Fitting a minibinder to a DUF1048 protein from Lactobacillaceae

A phenylalanine near the target's N terminus stood out at this site, ringed by hydrophobic side chains from the starting binder. The target was a DUF1048 domain-containing protein from Lactobacillaceae, and the binder was a helical minibinder of 85 residues. All structures and outcomes here were computed, and none was measured.

Target sequence: MENFFKKIIGDKKEYKAFKKQAAELPSPYKETFEALEKYMWNFAKGDGFLKVQQEMLEIFQENAEEQVPVKNIIGDDPVKFCDDIMSQYPDDLWLITSQNKLRNQIKTLI

Starting binder: SRAARIIRGLARIEAAGGPNPEDEDFLASARNYLIQLSDADLAKFMRDFYAVIKDLAAKSDDPAFKRRVKRFKIFLKEAGVELGQ

This is the structural model for those sequences.
Amino acid sequence: MENFFKKIIGDKKEYKAFKKQAAELPSPYKETFEALEKYMWNFAKGDGFLKVQQEMLEIFQENAEEQVPVKNIIGDDPVKFCDDIMSQYPDDLWLITSQNKLRNQIKTLI
Amino acid sequence: SRAARIIRGLARIEAAGGPNPEDEDFLASARNYLIQLSDADLAKFMRDFYAVIKDLAAKSDDPAFKRRVKRFKIFLKEAGVELGQ
């Protein structure tokens, strides 16, 4: 388990740096981002979940710097916005990996 | 508790000498739990895990497992985790 905990300690440093950057977002970008992050954690599986969160943070940082209204960042449906981002990392999602497990199981029976 | 259940699973994997493919989902879930802990709570988790594998190693006849537990103690000290008692 030494390597498992080494990786967690390293990833935790990255996660803490990410949380600090997210906390530095001005309102209302900060509160919006935090709500989206909380939603997305429900679906996270693999090591790449931090990449999903980092991509979303970059979008918010760039648009906050340009004072783009939040509605123009996320559109009319915040769930669709999160799903579009998460779809770029299918191997890191519980739902997608569960679907693929089912598909592979059935293939061996037919 | 969730922490205790995760500790038992990790201890089983450590005693077995490492994960098998069936452990992948468990390890992913454990990782997501641990990465979100505070530094203090992660340190406590690692101390509690060490206490469990230390007790298992004391009862084990497997010299490789005993060596891995001794190595893990060194790792905790190198990581700055205070073992106490």

Each variant carried substitutions in the template, meaning the best binder so far, and was compared with it. Substitutions were carried forward only where stated.

1. Isoleucine 35 to valine, glutamine 36 to arginine and methionine 46 to leucine left predicted binding essentially unchanged. On binder helix 2, Val35 still touched target Asp11 and Tyr15 but traded Lys12 for Ile8, while Arg36 lay against target Tyr15 and Trp41 as glutamine had. On helix 3, Leu46 kept target Phe5 and lost Ile9.

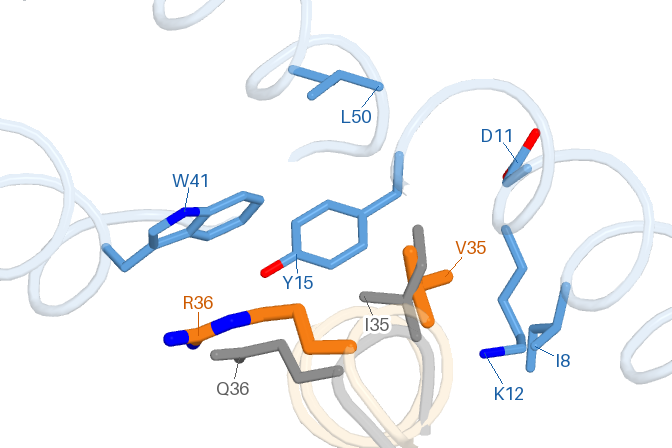
Isoleucine 35 to valine and glutamine 36 to arginine near target Asp11, Tyr15 and Trp41, with old side chains gray, new ones orange and target residues blue. Throughout, dashed lines are the polar contacts of just the one model drawn; the text counts only contacts that most of the models share.

2. Isoleucine 35 to tyrosine with leucine 37 to tryptophan reduced predicted binding. In the template, Ile35 rested on the target's first helix, and the backbone of loop residue Leu37 hydrogen-bonded to target Lys12. The variant could not be placed reliably, so contacts could not explain the loss.

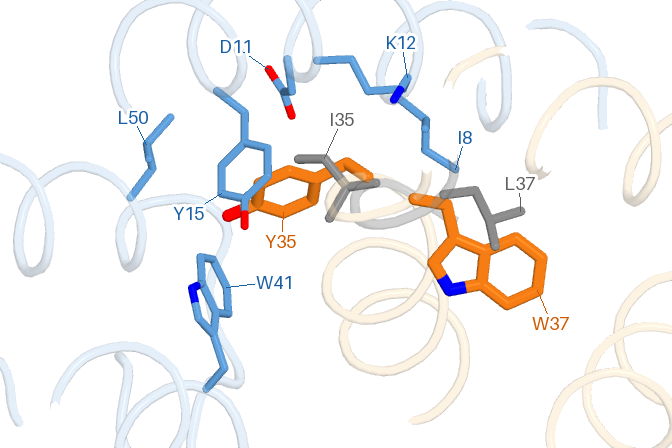
Isoleucine 35 to tyrosine and leucine 37 to tryptophan near target Lys12, Tyr15 and Trp41.

3. With leucine 42 to arginine and phenylalanine 49 to tyrosine, predicted affinity fell sharply. On binder helix 3, Leu42 had touched target Ile8 and Lys12, and Phe49 had covered target Met1 and Phe5. No dependable binding mode emerged, though a positive charge between an isoleucine and a lysine was a plausible liability.

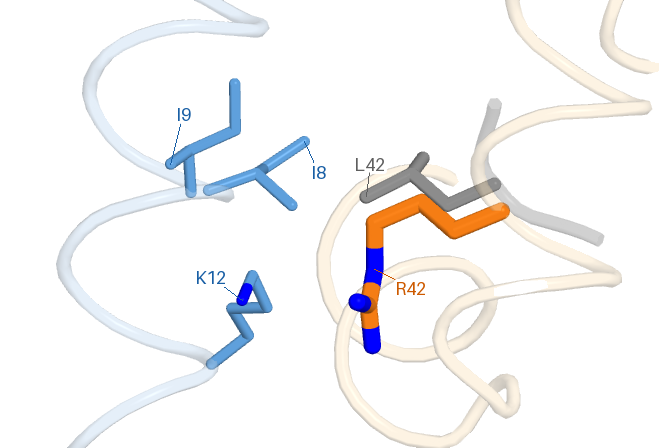
Leucine 42 to arginine beside target Ile8, Ile9 and Lys12.

4. Isoleucine 35 to lysine, leucine 37 to proline and phenylalanine 49 to asparagine were predicted to be highly damaging. The complex was too uncertain to interpret. Hydrophobic side chains facing target Tyr15 and Phe5 had become polar, and proline may have distorted the loop that bonded to target Lys12.

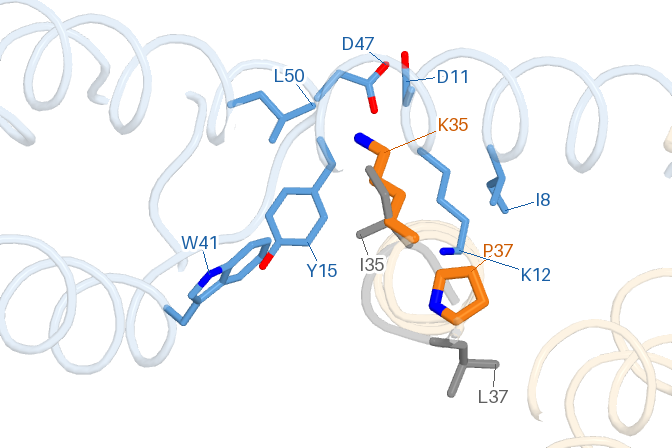
Isoleucine 35 to lysine and leucine 37 to proline, overlaid on the template's pose near target Asp11, Lys12 and Tyr15.

5. Arginine 31 to tryptophan with phenylalanine 75 to glutamate improved predicted binding, and this variant became the template. Binder Arg31 had formed salt bridges with target Asp11 and Asp47 but sat near the like-charged Lys7. Trp31 hydrogen-bonded to target Asp11 and nestled among Ile8, Trp41, Gly46, Asp47 and Leu50, a mixed pocket that probably suited a broad ring bearing an NH group. On helix 4, Glu75 gave up target Phe5 and gained a salt bridge with Lys6. Either substitution could have supplied the benefit.

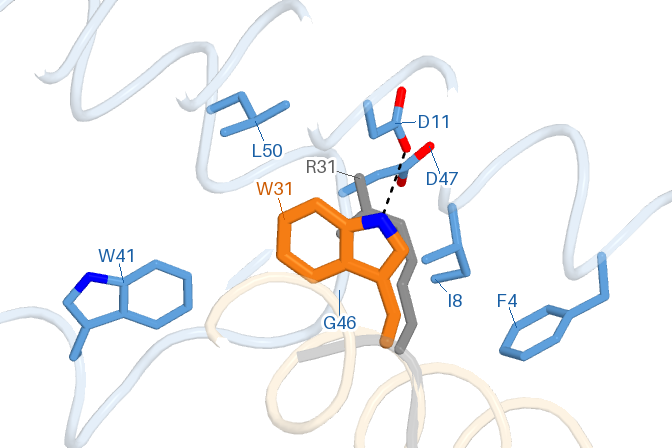
Arginine 31 to tryptophan among target Ile8, Asp11, Trp41, Asp47 and Leu50.

6. Serine 38 to glutamine with alanine 79 to serine was predicted to be neutral. Loop position 38 only grazed target Lys12 with either side chain, and position 79 on helix 4 lost a marginal contact with target Ile9. Little seemed to be at stake at either place.

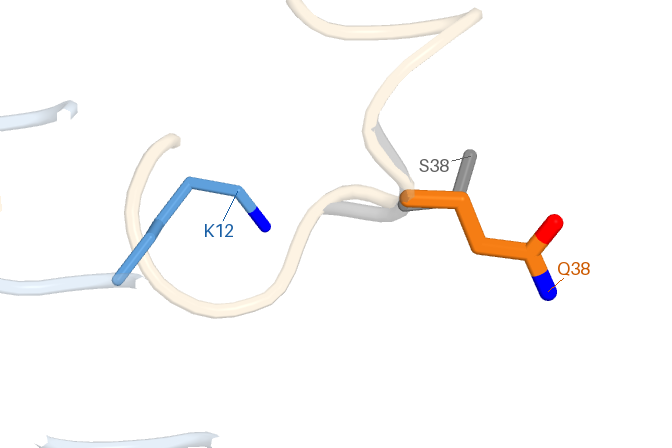
Serine 38 to glutamine beside target Lys12.

7. After glutamate 14 to tryptophan, tryptophan 31 to tyrosine and asparagine 32 to aspartate, the modelled interaction got much weaker. On binder helix 1, Trp14 lost the hydrogen bond to the backbone of target Met1. Tyr31 still bonded to target Asp11 but no longer reached Trp41 or Leu50, suggesting an underfilled pocket. Asp32 exchanged a hydrogen bond to the backbone of target Ala44 for one to Trp94. The separate costs were unresolved.

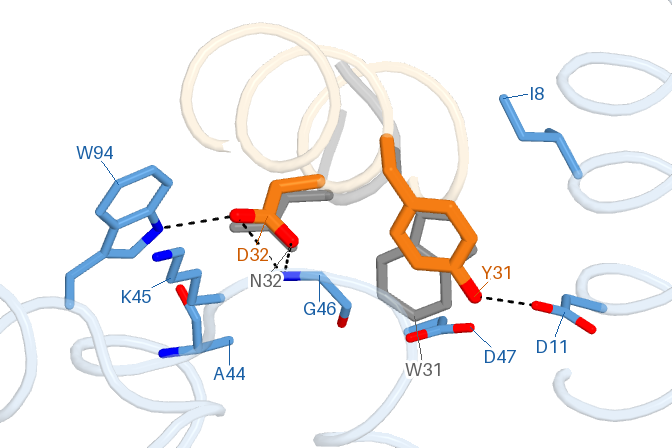
Tryptophan 31 to tyrosine and asparagine 32 to aspartate near target Asp11, Ala44, Gly46 and Trp94.

8. Isoleucine 35 to tryptophan and phenylalanine 72 to asparagine were predicted to be tolerated. Binder Trp35 kept target Tyr15 and Trp41, stopped packing against Asp11 and Lys12, and bonded to Lys12 through its backbone. Asn72 largely withdrew from target Met1, Glu2 and Phe5. Either the ring at 72 was dispensable or the effects offset each other.

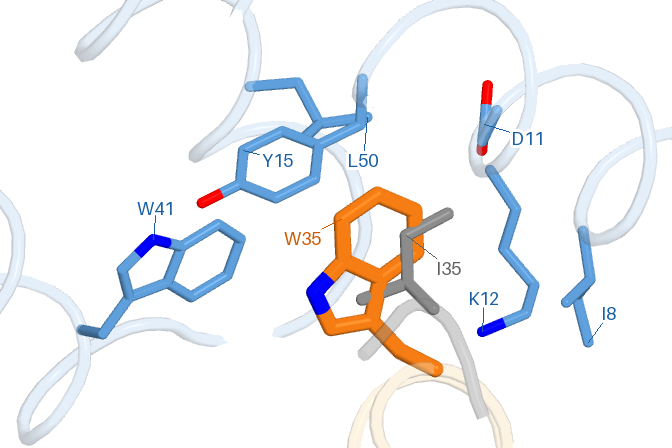
Isoleucine 35 to tryptophan near target Lys12, Tyr15 and Trp41.

9. Alanine 28 to aspartate, aspartate 39 to alanine and methionine 46 to phenylalanine greatly reduced predicted binding. Binder Ala28 had sat against target Lys45 and Trp94, Asp39 had paired with target Lys12 and Lys16, and Met46 had touched target Phe5. Crowding or lost salt bridges might have been responsible, but there was no trustworthy structure to check.

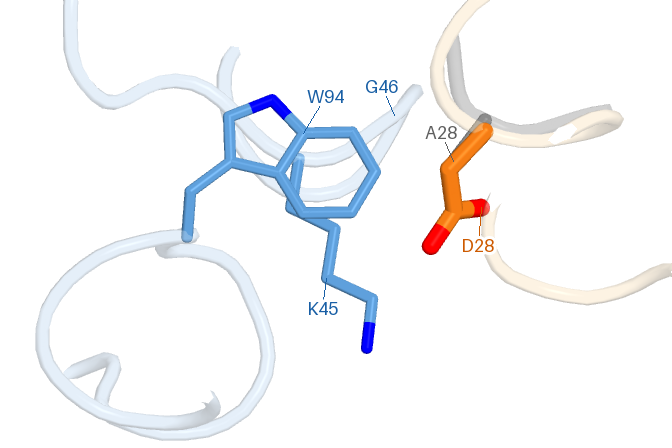
Alanine 28 to aspartate, overlaid on the template's pose beside target Lys45, Gly46 and Trp94.

10. Leucine 42 to phenylalanine was predicted to be beneficial and was carried forward. The ring retained target Ile8 and Lys12 and also reached Ile9, while the backbones of binder Leu34 and Ile35 gained hydrogen bonds to target Lys12. As the only substitution, it earned the credit, probably by covering this hydrophobic stretch of helix more fully.

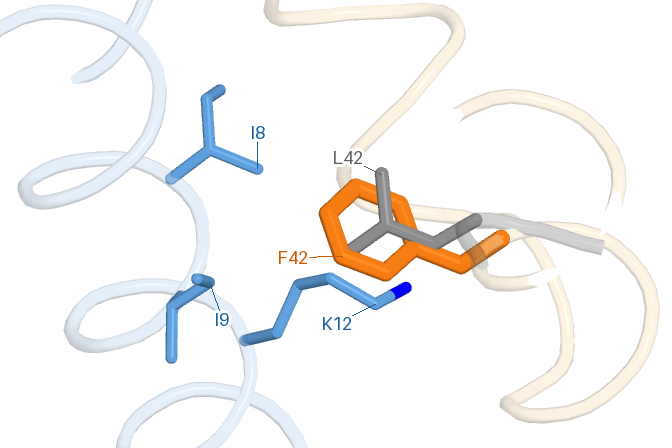
Leucine 42 to phenylalanine beside target Ile8, Ile9 and Lys12.

11. Leucine 10 to isoleucine with phenylalanine 45 to tyrosine weakened the modelled interaction. On binder helix 1, Ile10 kept target Phe4 and Phe5 but lost Met1, and binder Glu14 lost its hydrogen bond to that methionine. Tyr45 no longer held target Phe5, perhaps because its hydroxyl fitted poorly in nonpolar surroundings.

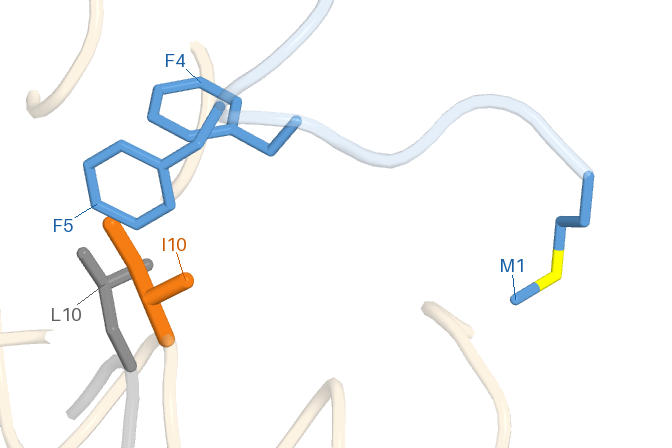
Leucine 10 to isoleucine near target Met1, Phe4 and Phe5.

12. Isoleucine 35 to valine, on its own, left predicted affinity about level. The shorter side chain stayed on target Asp11 and Lys12 but let go of Tyr15 and Trp41, and its backbone bond to Lys12 disappeared. Binder Gln36 picked up target Tyr15, which may have compensated.

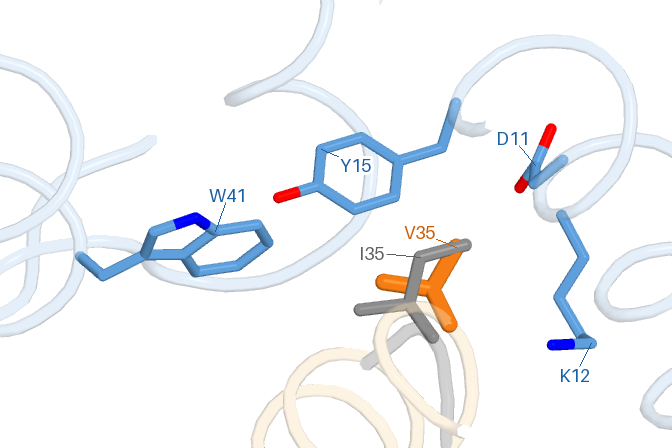
Isoleucine 35 to valine near target Asp11, Lys12, Tyr15 and Trp41.

13. With serine 29 to alanine, isoleucine 35 to valine and glutamine 36 to arginine, predicted affinity rose, and all three entered the template. Binder Ala29 touched target Trp94 as serine had, Val35 again kept only target Asp11 and Lys12, and Arg36 spanned target Tyr15 as well as Trp41. Valine alone had been neutral, which pointed to the other substitutions or the combination. Alanine may have steadied helix 2, and arginine can lie flat against aromatic rings.

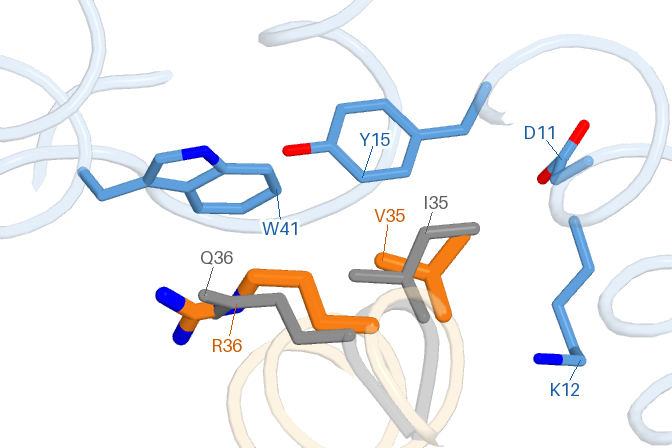
Isoleucine 35 to valine and glutamine 36 to arginine near target Asp11, Lys12, Tyr15 and Trp41.

14. Isoleucine 13 to threonine, leucine 37 to valine and phenylalanine 45 to leucine were predicted to be deleterious. Binder Thr13 lost contact with target Met1, whereas Val37 kept the backbone bond to target Lys12 and Leu45 still touched target Phe5. All three side chains shrank, so looser hydrophobic packing was a possible cause.

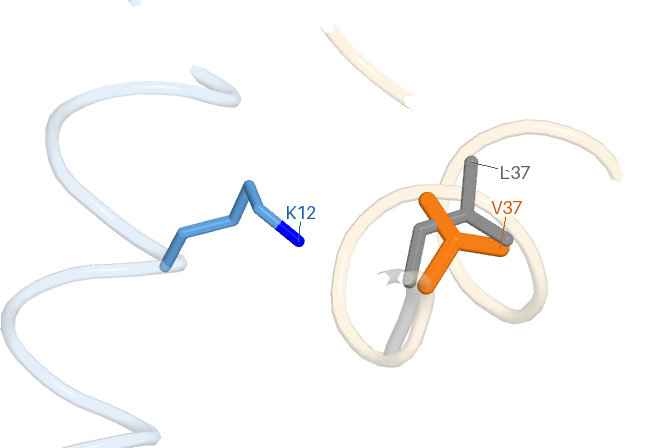
Leucine 37 to valine beside target Lys12.

15. Alanine 29 to tyrosine with methionine 46 to threonine reduced predicted binding. The positions kept their respective partners, target Trp94 and Phe5, so their own contacts did not explain the result. Elsewhere, binder Asn32 lost its bond to the backbone of target Gly46, and binder Val81 left target Ile9.

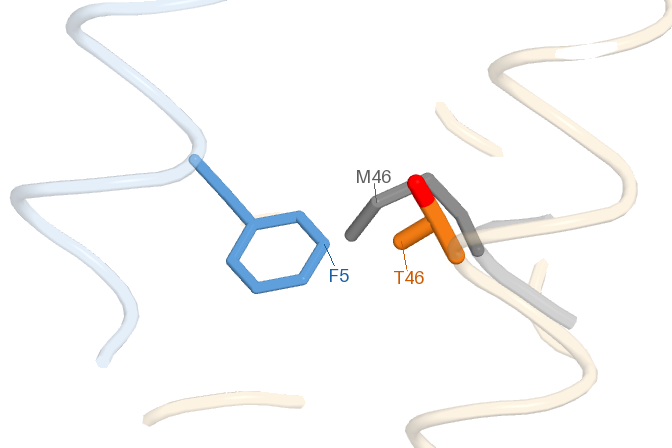
Methionine 46 to threonine beside target Phe5.

16. Glutamate 14 to phenylalanine, alanine 28 to isoleucine and valine 35 to phenylalanine made the modelled interaction far weaker. Binder Phe35 reached further, onto target Ile8, Tyr15, Trp41 and Leu50, but Phe14 could not hydrogen-bond to target Met1. Ile28 stayed on target Lys45 and Trp94, and its bulk may have displaced its neighbours: binder Asp25, Ala29 and Trp31 lost their links to target Lys45, Trp94 and Trp41, respectively.

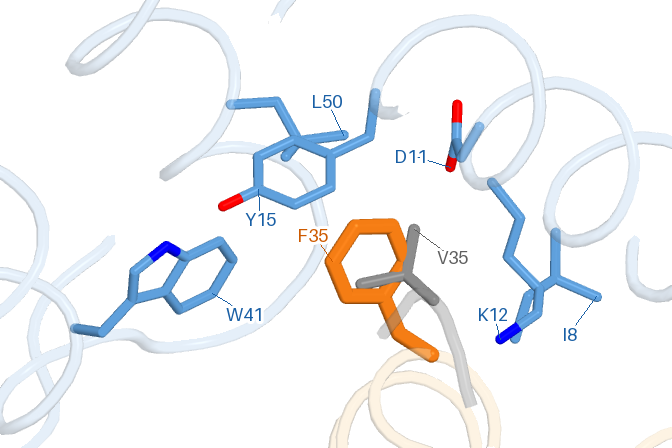
Valine 35 to phenylalanine among target Ile8, Tyr15, Trp41 and Leu50.

17. With asparagine 32 to alanine, methionine 46 to leucine and glutamate 75 to phenylalanine, predicted affinity fell. Binder Ala32 forfeited the hydrogen bonds to the backbone of target Ala44 and Gly46, while Leu46 stayed on target Phe5. Phe75 gained target Phe5 and Ile9 at the expense of the Lys6 salt bridge. The added packing apparently did not repay the polar losses.

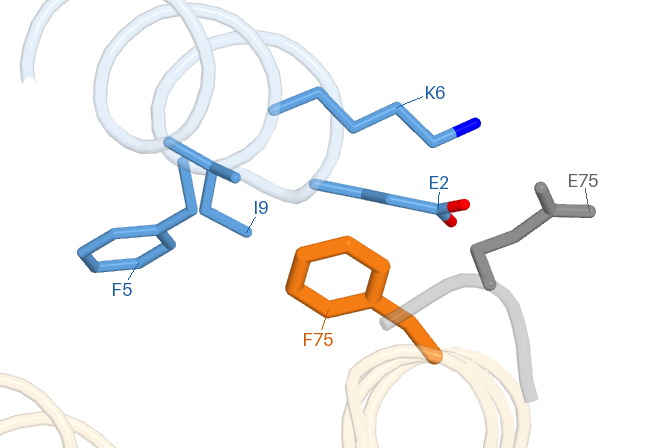
Glutamate 75 to phenylalanine near target Glu2, Phe5, Lys6 and Ile9.

18. Leucine 34 to valine and arginine 36 to leucine were predicted to be damaging. Binder Leu34 had reached target Phe4, Phe5 and Ile8, but valine touched only Ile8. Leu36 retained target Tyr15 and Trp41. Shortening position 34 looked the likelier cause, although it was not tested alone.

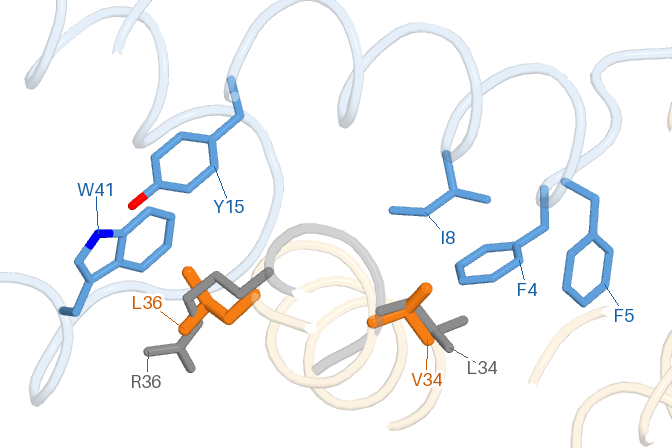
Leucine 34 to valine and arginine 36 to leucine near target Phe4, Phe5, Ile8, Tyr15 and Trp41.

19. Aspartate 25 to glutamine with glutamate 75 to arginine reduced predicted binding. Uncharged Gln25 on binder helix 2 stayed against target Trp94 but lost the salt bridges to Lys45 and Lys101. Arg75 switched its salt bridge from target Lys6 to Glu2, which seemingly did not make up for the abandoned lysines.

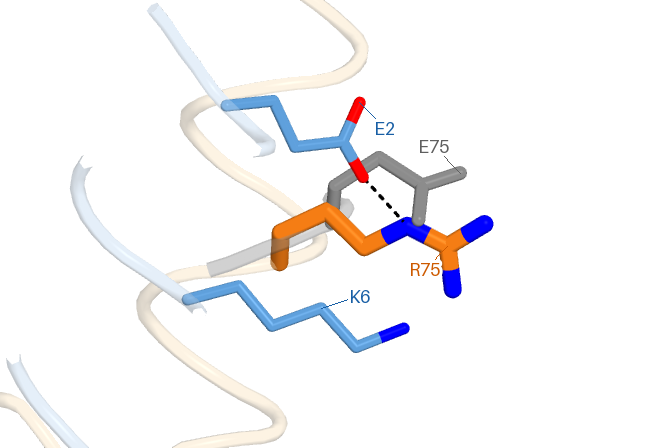
Glutamate 75 to arginine near target Glu2 and Lys6.

The best design overall was variant 13, with predicted binding greatly improved over the start. It carried Ala29, Trp31, Val35, Arg36, Phe42 and Glu75.

Final binder: SRAARIIRGLARIEAAGGPNPEDEDFLAAAWNYLVRLSDADFAKFMRDFYAVIKDLAAKSDDPAFKRRVKRFKIELKEAGVELGQ

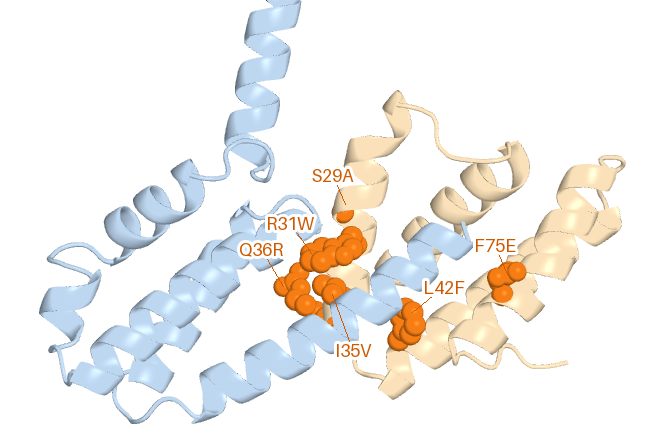
The final complex, with the target pale blue, the binder pale orange and side chains that differ from the start as orange spheres.

The predictions favored a binder that covered the hydrophobic face of the target's first helix. The clearest evidence was for phenylalanine at binder position 42, over target Ile8 and Ile9. Most other preferences were inferred from combined substitutions. They included tryptophan at 31, filling the pocket by target Trp41 and Leu50 while bonding to Asp11, and nonpolar binder residues Leu10, Ile13, Leu34, Phe45 and Phe49 around target Met1, Phe4 and Phe5.

Around that core, the models preferred acidic side chains at binder positions 25, 39 and 75, facing target lysines, and hydrogen bonds from binder Glu14 and Asn32 to the target's backbone. Small residues at 28 and 29 suited target Trp94, and arginine at 36 suited target Tyr15 and Trp41. Position 35 accepted isoleucine, valine or, in one combination, tryptophan. The predictions argued against adding bulk beside target Trp94, shrinking the core side chains or making them polar, and trading polar anchors for extra hydrophobic contact.